Engineer: The target is phospholipase C from Actinomycetes: MHGEAVALRLGNASASSAHFAVHSGAGAPPSSVDVLGEAVVSVPVRDSYRLAVQGPDRFRFELSGSRTGEAAGVDVQARHTEHGLALELRNDGPQDITLRLRSVGHPGHEEQVRVAAGGAQPLAWPTHRGWYDVEITTPQDTTYRCRVTGRSDDARATG

The starting antibody Fv, with heavy (HC) and light (LC) chains each numbered sequentially, is: VH: EVKLEESGGGLVQPGGSMKLSCVASGFTSDYYVINWVRQSPEKGLEWVAEILIFDDEAVTYYAESVKGRFTISSDKSKRSVYLQMNNLRAEDTGIYFCSLILNTDQYWGQGTLVTVSS VL: QAVVTQESALTTSPGETVTLTCRSSTGAITKKSALNWVQEKPDHLFTGLIGGVTIRIPGVPARFSGSLIGDKAALTITGAQTDDEAIYFCALITDDGIVFGGGTKLTVL

Modelled complex:
Amino acid sequence: MHGEAVALRLGNASASSAHFAVHSGAGAPPSSVDVLGEAVVSVPVRDSYRLAVQGPDRFRFELSGSRTGEAAGVDVQARHTEHGLALELRNDGPQDITLRLRSVGHPGHEEQVRVAAGGAQPLAWPTHRGWYDVEITTPQDTTYRCRVTGRSDDARATG
Amino acid sequence: EVKLEESGGGLVQPGGSMKLSCVASGFTSDYYVINWVRQSPEKGLEWVAEILIFDDEAVTYYAESVKGRFTISSDKSKRSVYLQMNNLRAEDTGIYFCSLILNTDQYWGQGTLVTVSS
Amino acid sequence: QAVVTQESALTTSPGETVTLTCRSSTGAITKKSALNWVQEKPDHLFTGLIGGVTIRIPGVPARFSGSLIGDKAALTITGAQTDDEAIYFCALITDDGIVFGGGTKLTVL
């Protein structure tokens, strides 16, 4: 978190560019960016923030919280792997934080992960038929919510 | 409170057709899974079909024993899921349940009896 | 094709602790498996108890718990009651459908 903005890092490992749409609040039109490789997008925010990103493969990333909340230093990265979804949970804040992750909607999983101050934790997340929908919260900051939704490229085709 | 109600079961002759309905209410998620599961004395509980419902899309999957004969569909405005069963066989006889899966929570209806007999 | 195996029958008494198990032929059940426990009472009344191996479904009494014992899933009833007499199924949710065990009939005497 930098001052009055949230920095979003958008990545695309494919050979062709991927389109992302960024929504930063009620009434504002979405902004968009085409990504080949990686791009960083700064989204201006107030003390509390709510934003969403949509990308290819039904990808959706939702983030809300407070710039002064205990989870303000939390960063969640998601990427597709051969095995499904890989998460990296980073904590750039001054205190240890316990993140609660749960699947939403489909057959899923729930887990708590402690991330030390200044630390990071990798986490493989199970998918259902390639689909994932993960909500991340913490009891230490009730304003914080992150949700990552999408489908991995190795989803099986139906007959 | 999550509620599931199946309907449409009854007696049908081999080769016939029947459509089952499932009304699912009491939840607000825009991403969920409905399964049809049947129970018989010979085979116990047997998975039949799945519909994965996502915002403006639905994806369907079928057990091999019913593929090509059964079709699962939905009507999101009525919170309903349907199972169209064609070319019915005696081995399709059983109590049919719809089951809603929301993350780690699974809910069941009361079931509807399908009897395929001459 | 996966086979899910459960005890066929178990007997317990009111107030006792009983544990039912569930094993998959295709590999170990882990904390990340999509495995559910379901109770069947007469006549064909199914109620979900546990999802995601360990997570109690809202409204399910606290005496029901899910766990792992080695490579198996386990359903434990702590302080069994007479109305816990039922058939208990485990269900493994896979990308190729749901695989059900044969069910464990629990008798409470």

Analyst: The structures are computed rather than measured, so every effect on binding is a prediction.

Engineer: What does LC A34L do?

Analyst: The modelled interface improves, and this variant becomes the parent. In CDR-L1, Ala34 only grazes target Pro107, whereas leucine packs against Pro107, Gly108 and His128. The longer nonpolar side chain probably fills space that alanine leaves empty.

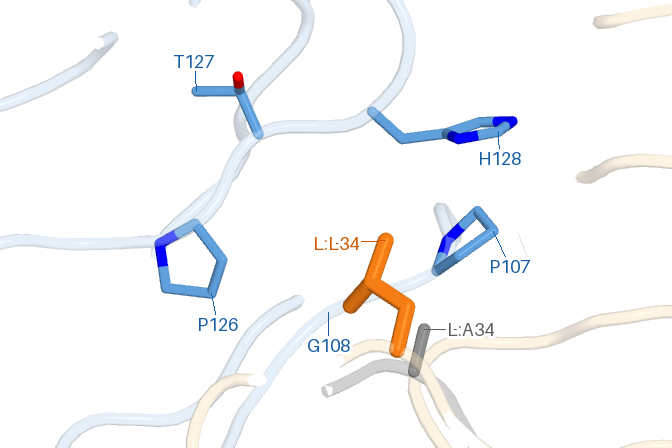
LC A34L beside target Pro107, Gly108 and His128, with the old side chain gray, the new one orange and the target blue. Throughout, dashed lines are the polar contacts of just the one model drawn; the description keeps to bonds found in a majority of the models.

Engineer: How about HC S29I + HC V33T, both in CDR-H1?

Analyst: The modelled interface deteriorates sharply, so both are dropped. In the parent, Ser29 brushes target Gly105 and Val33 rests on target Pro107. The variant has no reliable predicted binding arrangement. Extra bulk at 29 or a hydroxyl against the proline could be responsible, but the effects cannot be separated.

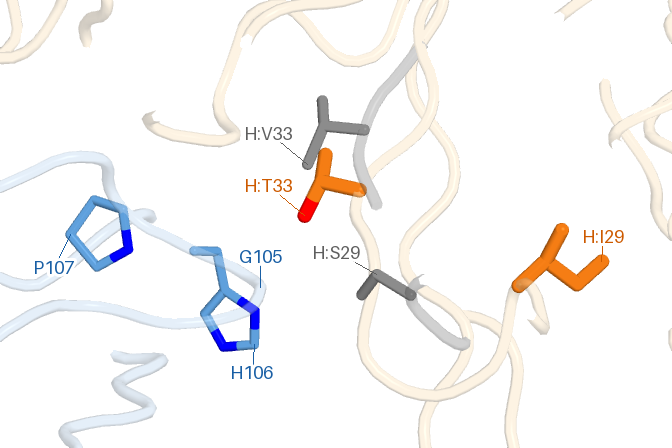
HC S29I + HC V33T near target Gly105, His106 and Pro107.

Engineer: And HC E50Y + LC I93L?

Analyst: This pair causes a large deterioration in the modelled interface and is discarded. HC Glu50, in CDR-H2, hydrogen-bonds to target His128 and forms a salt bridge with Arg129, while LC Ile93, in CDR-L3, lies against target Pro107. The variant cannot be placed confidently on the target. Losing the charge pair is a plausible cause, though the leucine may contribute.

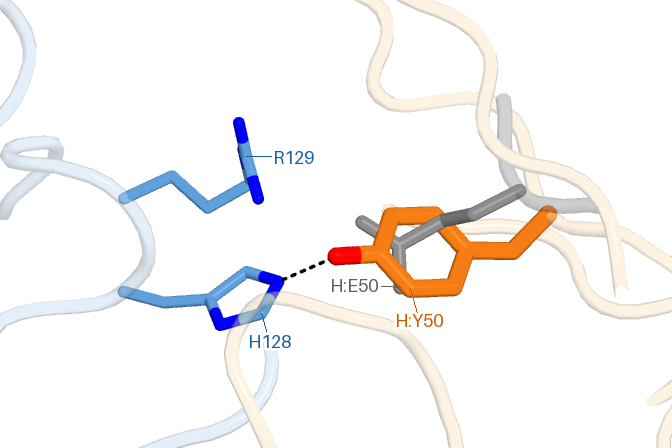
HC E50Y with target His128 and Arg129.

Engineer: What happens with LC L34N?

Analyst: The modelled interface deteriorates, and leucine stays. Asparagine still meets target Pro107 but gives up Gly108 and His128. Nearby, LC Lys32 gains a salt bridge with target Glu111 and loses its packing on Pro126. A polar amide appears to cover this patch less well than leucine does.

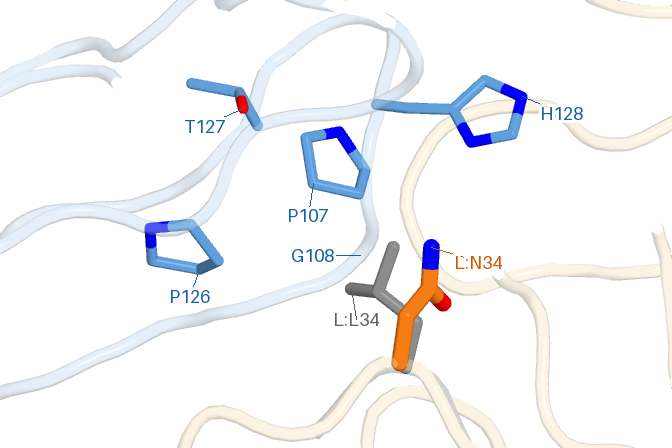
LC L34N among target Pro107, Gly108, Pro126 and His128.

Engineer: What about LC G52V, in CDR-L2?

Analyst: The deterioration in the modelled interface is severe, so the parent keeps glycine. Gly52 sits just within reach of target Gly108, and with valine no dependable pose emerges. There may be no room for a branched side chain, or the loop may need a backbone shape that glycine adopts more easily.

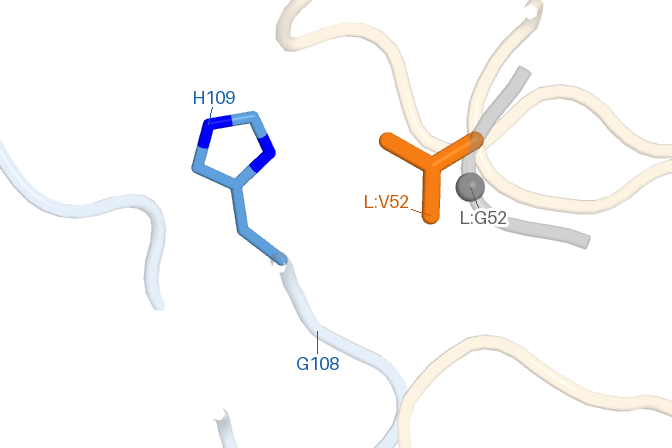
LC G52V next to target Gly108 and His109.

Engineer: Does HC I53L make a difference?

Analyst: The modelled interface is essentially unchanged, and Ile53 remains. Neither side chain makes lasting contact with the target from this CDR-H2 position, which is consistent with the swap mattering little.

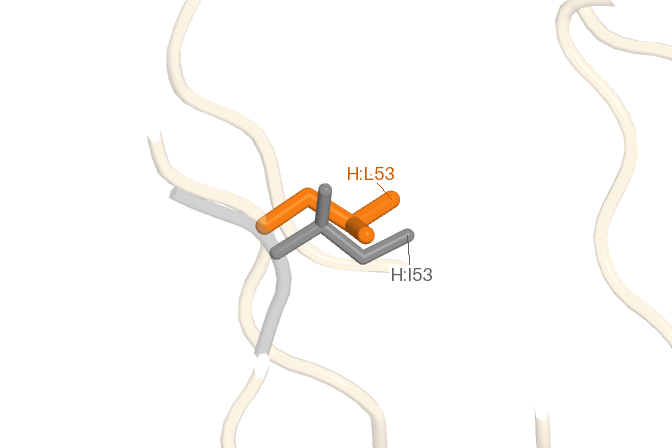
HC I53L, with no target residue close enough to be drawn.

Engineer: What comes of HC N103D, in CDR-H3?

Analyst: With this substitution the modelled interface deteriorates, so it is not kept. Asn103 hydrogen-bonds to the backbone of target Ser103, and its own backbone pairs with target Gly105, His106 and Gly108. Aspartate loses the bonds to Ser103 and Gly105 and lies close to target Glu110. The likely explanation is that a carboxylate cannot donate a hydrogen bond as an amide can, and is repelled by the glutamate. A new salt bridge from LC Lys32 to target Glu111 does not compensate.

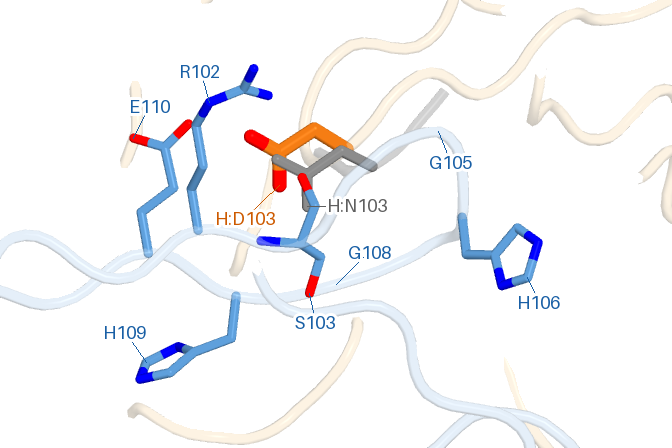
HC N103D with target Ser103, Gly105, His106, Gly108 and Glu110.

Engineer: How does HC Y31K fare?

Analyst: It improves the modelled interface and is carried into the parent. Tyr31, in CDR-H1, only skims target Gly105 and His106. Lysine packs against His106 and Asp133 and forms a salt bridge with that aspartate, which seems to outweigh the like charge of nearby target Arg147. CDR-H2 also engages more: HC Leu52 packs on target His106, the HC Ile53 backbone hydrogen-bonds to it, and HC Phe54 reaches target Thr149.

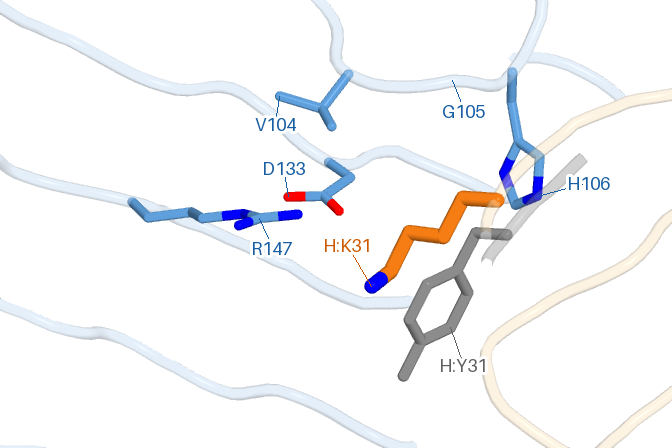
HC Y31K near target His106, Asp133 and Arg147.

Engineer: What is the effect of HC I53R + HC T104S?

Analyst: Together they make the modelled interface deteriorate, and neither is retained. Arg53 preserves the backbone hydrogen bond to target His106. In CDR-H3, Thr104 lightly touches target Gly108 and His109, and serine keeps only Gly108. Its neighbour HC Asn103 lets go of target Ser103 and Gly108, bonding its side chain to the Gly105 backbone instead. That rearrangement may explain the result, but it cannot be assigned to either substitution.

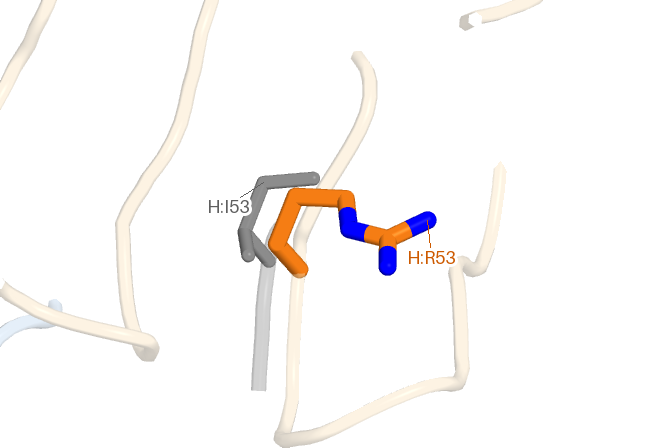
HC I53R, with no target residue near enough to appear.

Engineer: And HC F54R, in CDR-H2?

Analyst: The modelled interface holds about level, so the parent stands. Phe54 packs against target His106, Trp131 and Thr149. Arginine keeps Trp131, hydrogen-bonds to the Gly105 backbone and forms a salt bridge with Asp133. However, HC Leu52 and Ile53 lose their hold on target His106, and HC Lys31 no longer packs on Asp133. Gains and losses appear to cancel.

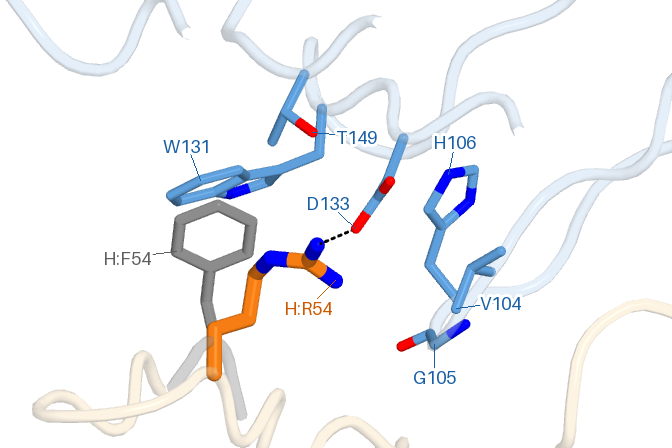
HC F54R with target Gly105, His106, Trp131, Asp133 and Thr149.

Engineer: What about HC S29F + HC F54D?

Analyst: There is no appreciable change in the modelled interface, and the pair is not adopted. Phe29 has no steady contact, where serine grazed target Gly105. Asp54 loses target Thr149 but still packs on His106 and Trp131, and it hydrogen-bonds to His106, while the HC Ile53 backbone stops doing so. Position 54 apparently does not need an aromatic ring.

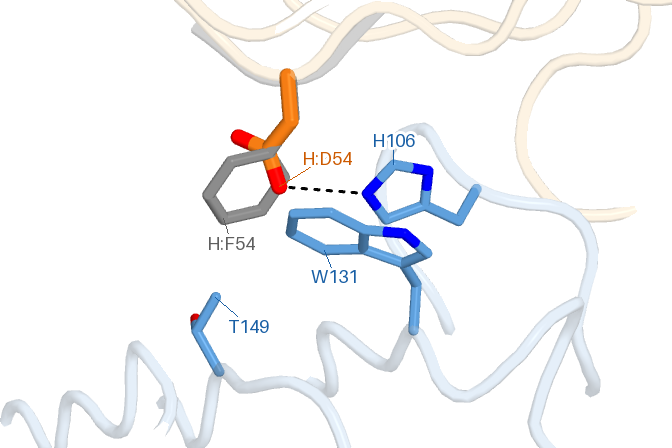
HC F54D beside target His106, Trp131 and Thr149.

Engineer: How does HC F54L + LC L34A turn out?

Analyst: The modelled interface stays much the same, as does the parent. HC Leu54 keeps only target Trp131, LC Ala34 gives up the leucine's packing on target Pro107, Gly108, Pro126 and His128, and HC Asn103 gains a hydrogen bond to target Glu110. The contacts do not readily explain why so much lost packing costs so little. The earlier advantage of LC Leu34 may depend on the rest of the design.

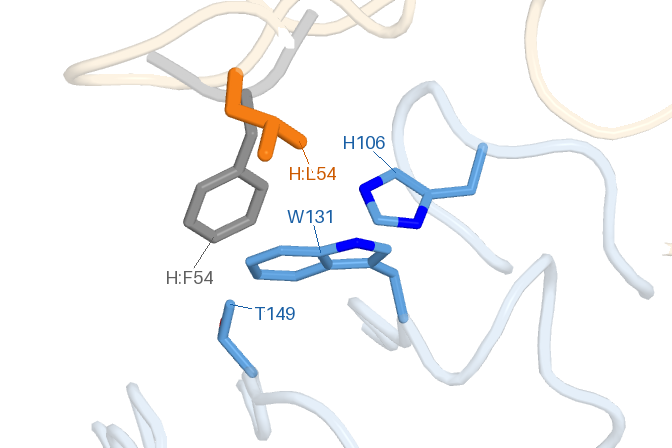
HC F54L beside target His106, Trp131 and Thr149.

Engineer: What does HC F54D + LC K32I give?

Analyst: An improvement in the modelled interface, and both join the parent. HC Asp54 packs on target His106 and Trp131, without Thr149. In CDR-L1, Lys32 lies against target His109 and Pro126 and hydrogen-bonds to the Ala124 backbone. Isoleucine trades that bond for packing on Ala124 and keeps the other contacts, so a compact nonpolar side chain may suit this surface. Since the earlier variant with Asp54 is neutral, Ile32 is the likelier contributor, but neither is tested alone.

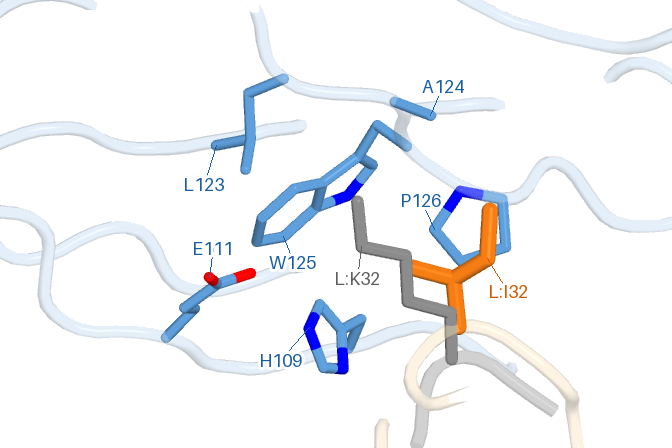
LC K32I with target His109, Ala124 and Pro126.

Engineer: And HC Y32N + HC I101F?

Analyst: The modelled interface deteriorates, so the parent is kept. In CDR-H1, Tyr32 brushes target Gly105 and His106, and asparagine reaches only Gly105. In CDR-H3, Phe101 packs on target Pro107 as isoleucine does. Hydrogen bonds disappear between HC Ile53 and target His106, and between HC Asn103 and target His109. Either substitution could be unsettling the fit around this target loop.

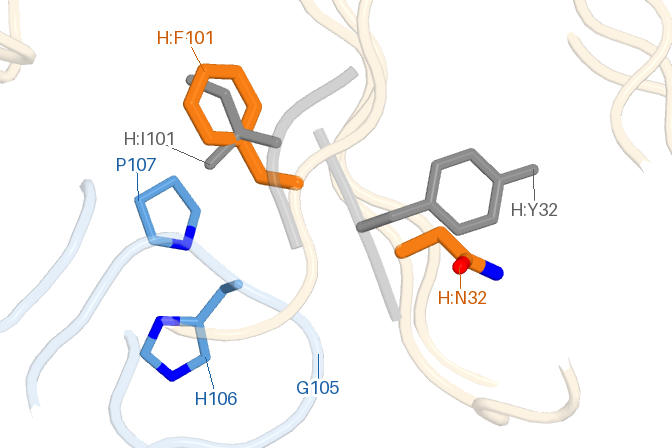
HC Y32N + HC I101F near target Gly105, His106 and Pro107.

Engineer: Which design is best overall?

Analyst: The one carrying HC Y31K + HC F54D + LC K32I + LC A34L. Its modelled interface is greatly improved over the start and is confidently predicted. Its sequence is: VH: EVKLEESGGGLVQPGGSMKLSCVASGFTSDKYVINWVRQSPEKGLEWVAEILIDDDEAVTYYAESVKGRFTISSDKSKRSVYLQMNNLRAEDTGIYFCSLILNTDQYWGQGTLVTVSS VL: QAVVTQESALTTSPGETVTLTCRSSTGAITKISLLNWVQEKPDHLFTGLIGGVTIRIPGVPARFSGSLIGDKAALTITGAQTDDEAIYFCALITDDGIVFGGGTKLTVL

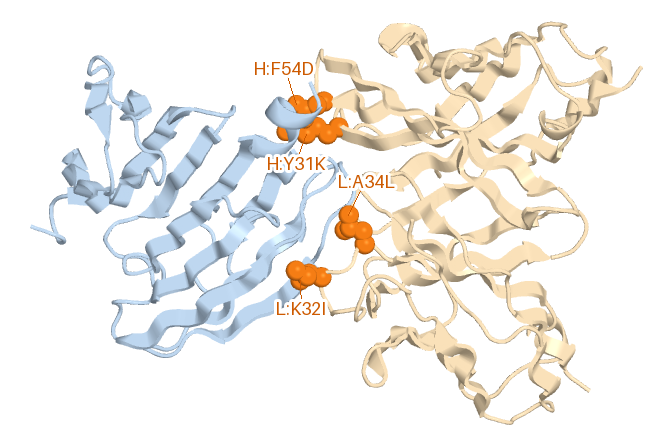
The final complex, with the target pale blue, the binder pale orange and the side chains that differ from the start as orange spheres.

Engineer: What does this target want from a binder?

Analyst: The predictions favor a close fit around the target loop from Gly105 to His109. HC Val33, HC Ile101 and LC Leu34 supply nonpolar packing on Pro107, and LC Ile32 covers His109, Ala124 and Pro126. HC 103 is best as a neutral amide that hydrogen-bonds to the target backbone, and LC 52 as glycine.

Around that loop, they favor complementary charges: HC Lys31 with target Asp133, HC Glu50 with target Arg129, HC Glu57 with target Arg58, and LC Lys31 with target Glu111. HC 54 accepts varied chemistry, with every side chain tried reaching target Trp131, and HC 53 contacts the target through its backbone.

The predictions argue against an acid at HC 103 near target Glu110, a branched side chain at LC 52, and asparagine at LC 34. Replacing HC Val33, Glu50 or Ile101 also calls for caution, although the evidence there comes only from paired substitutions.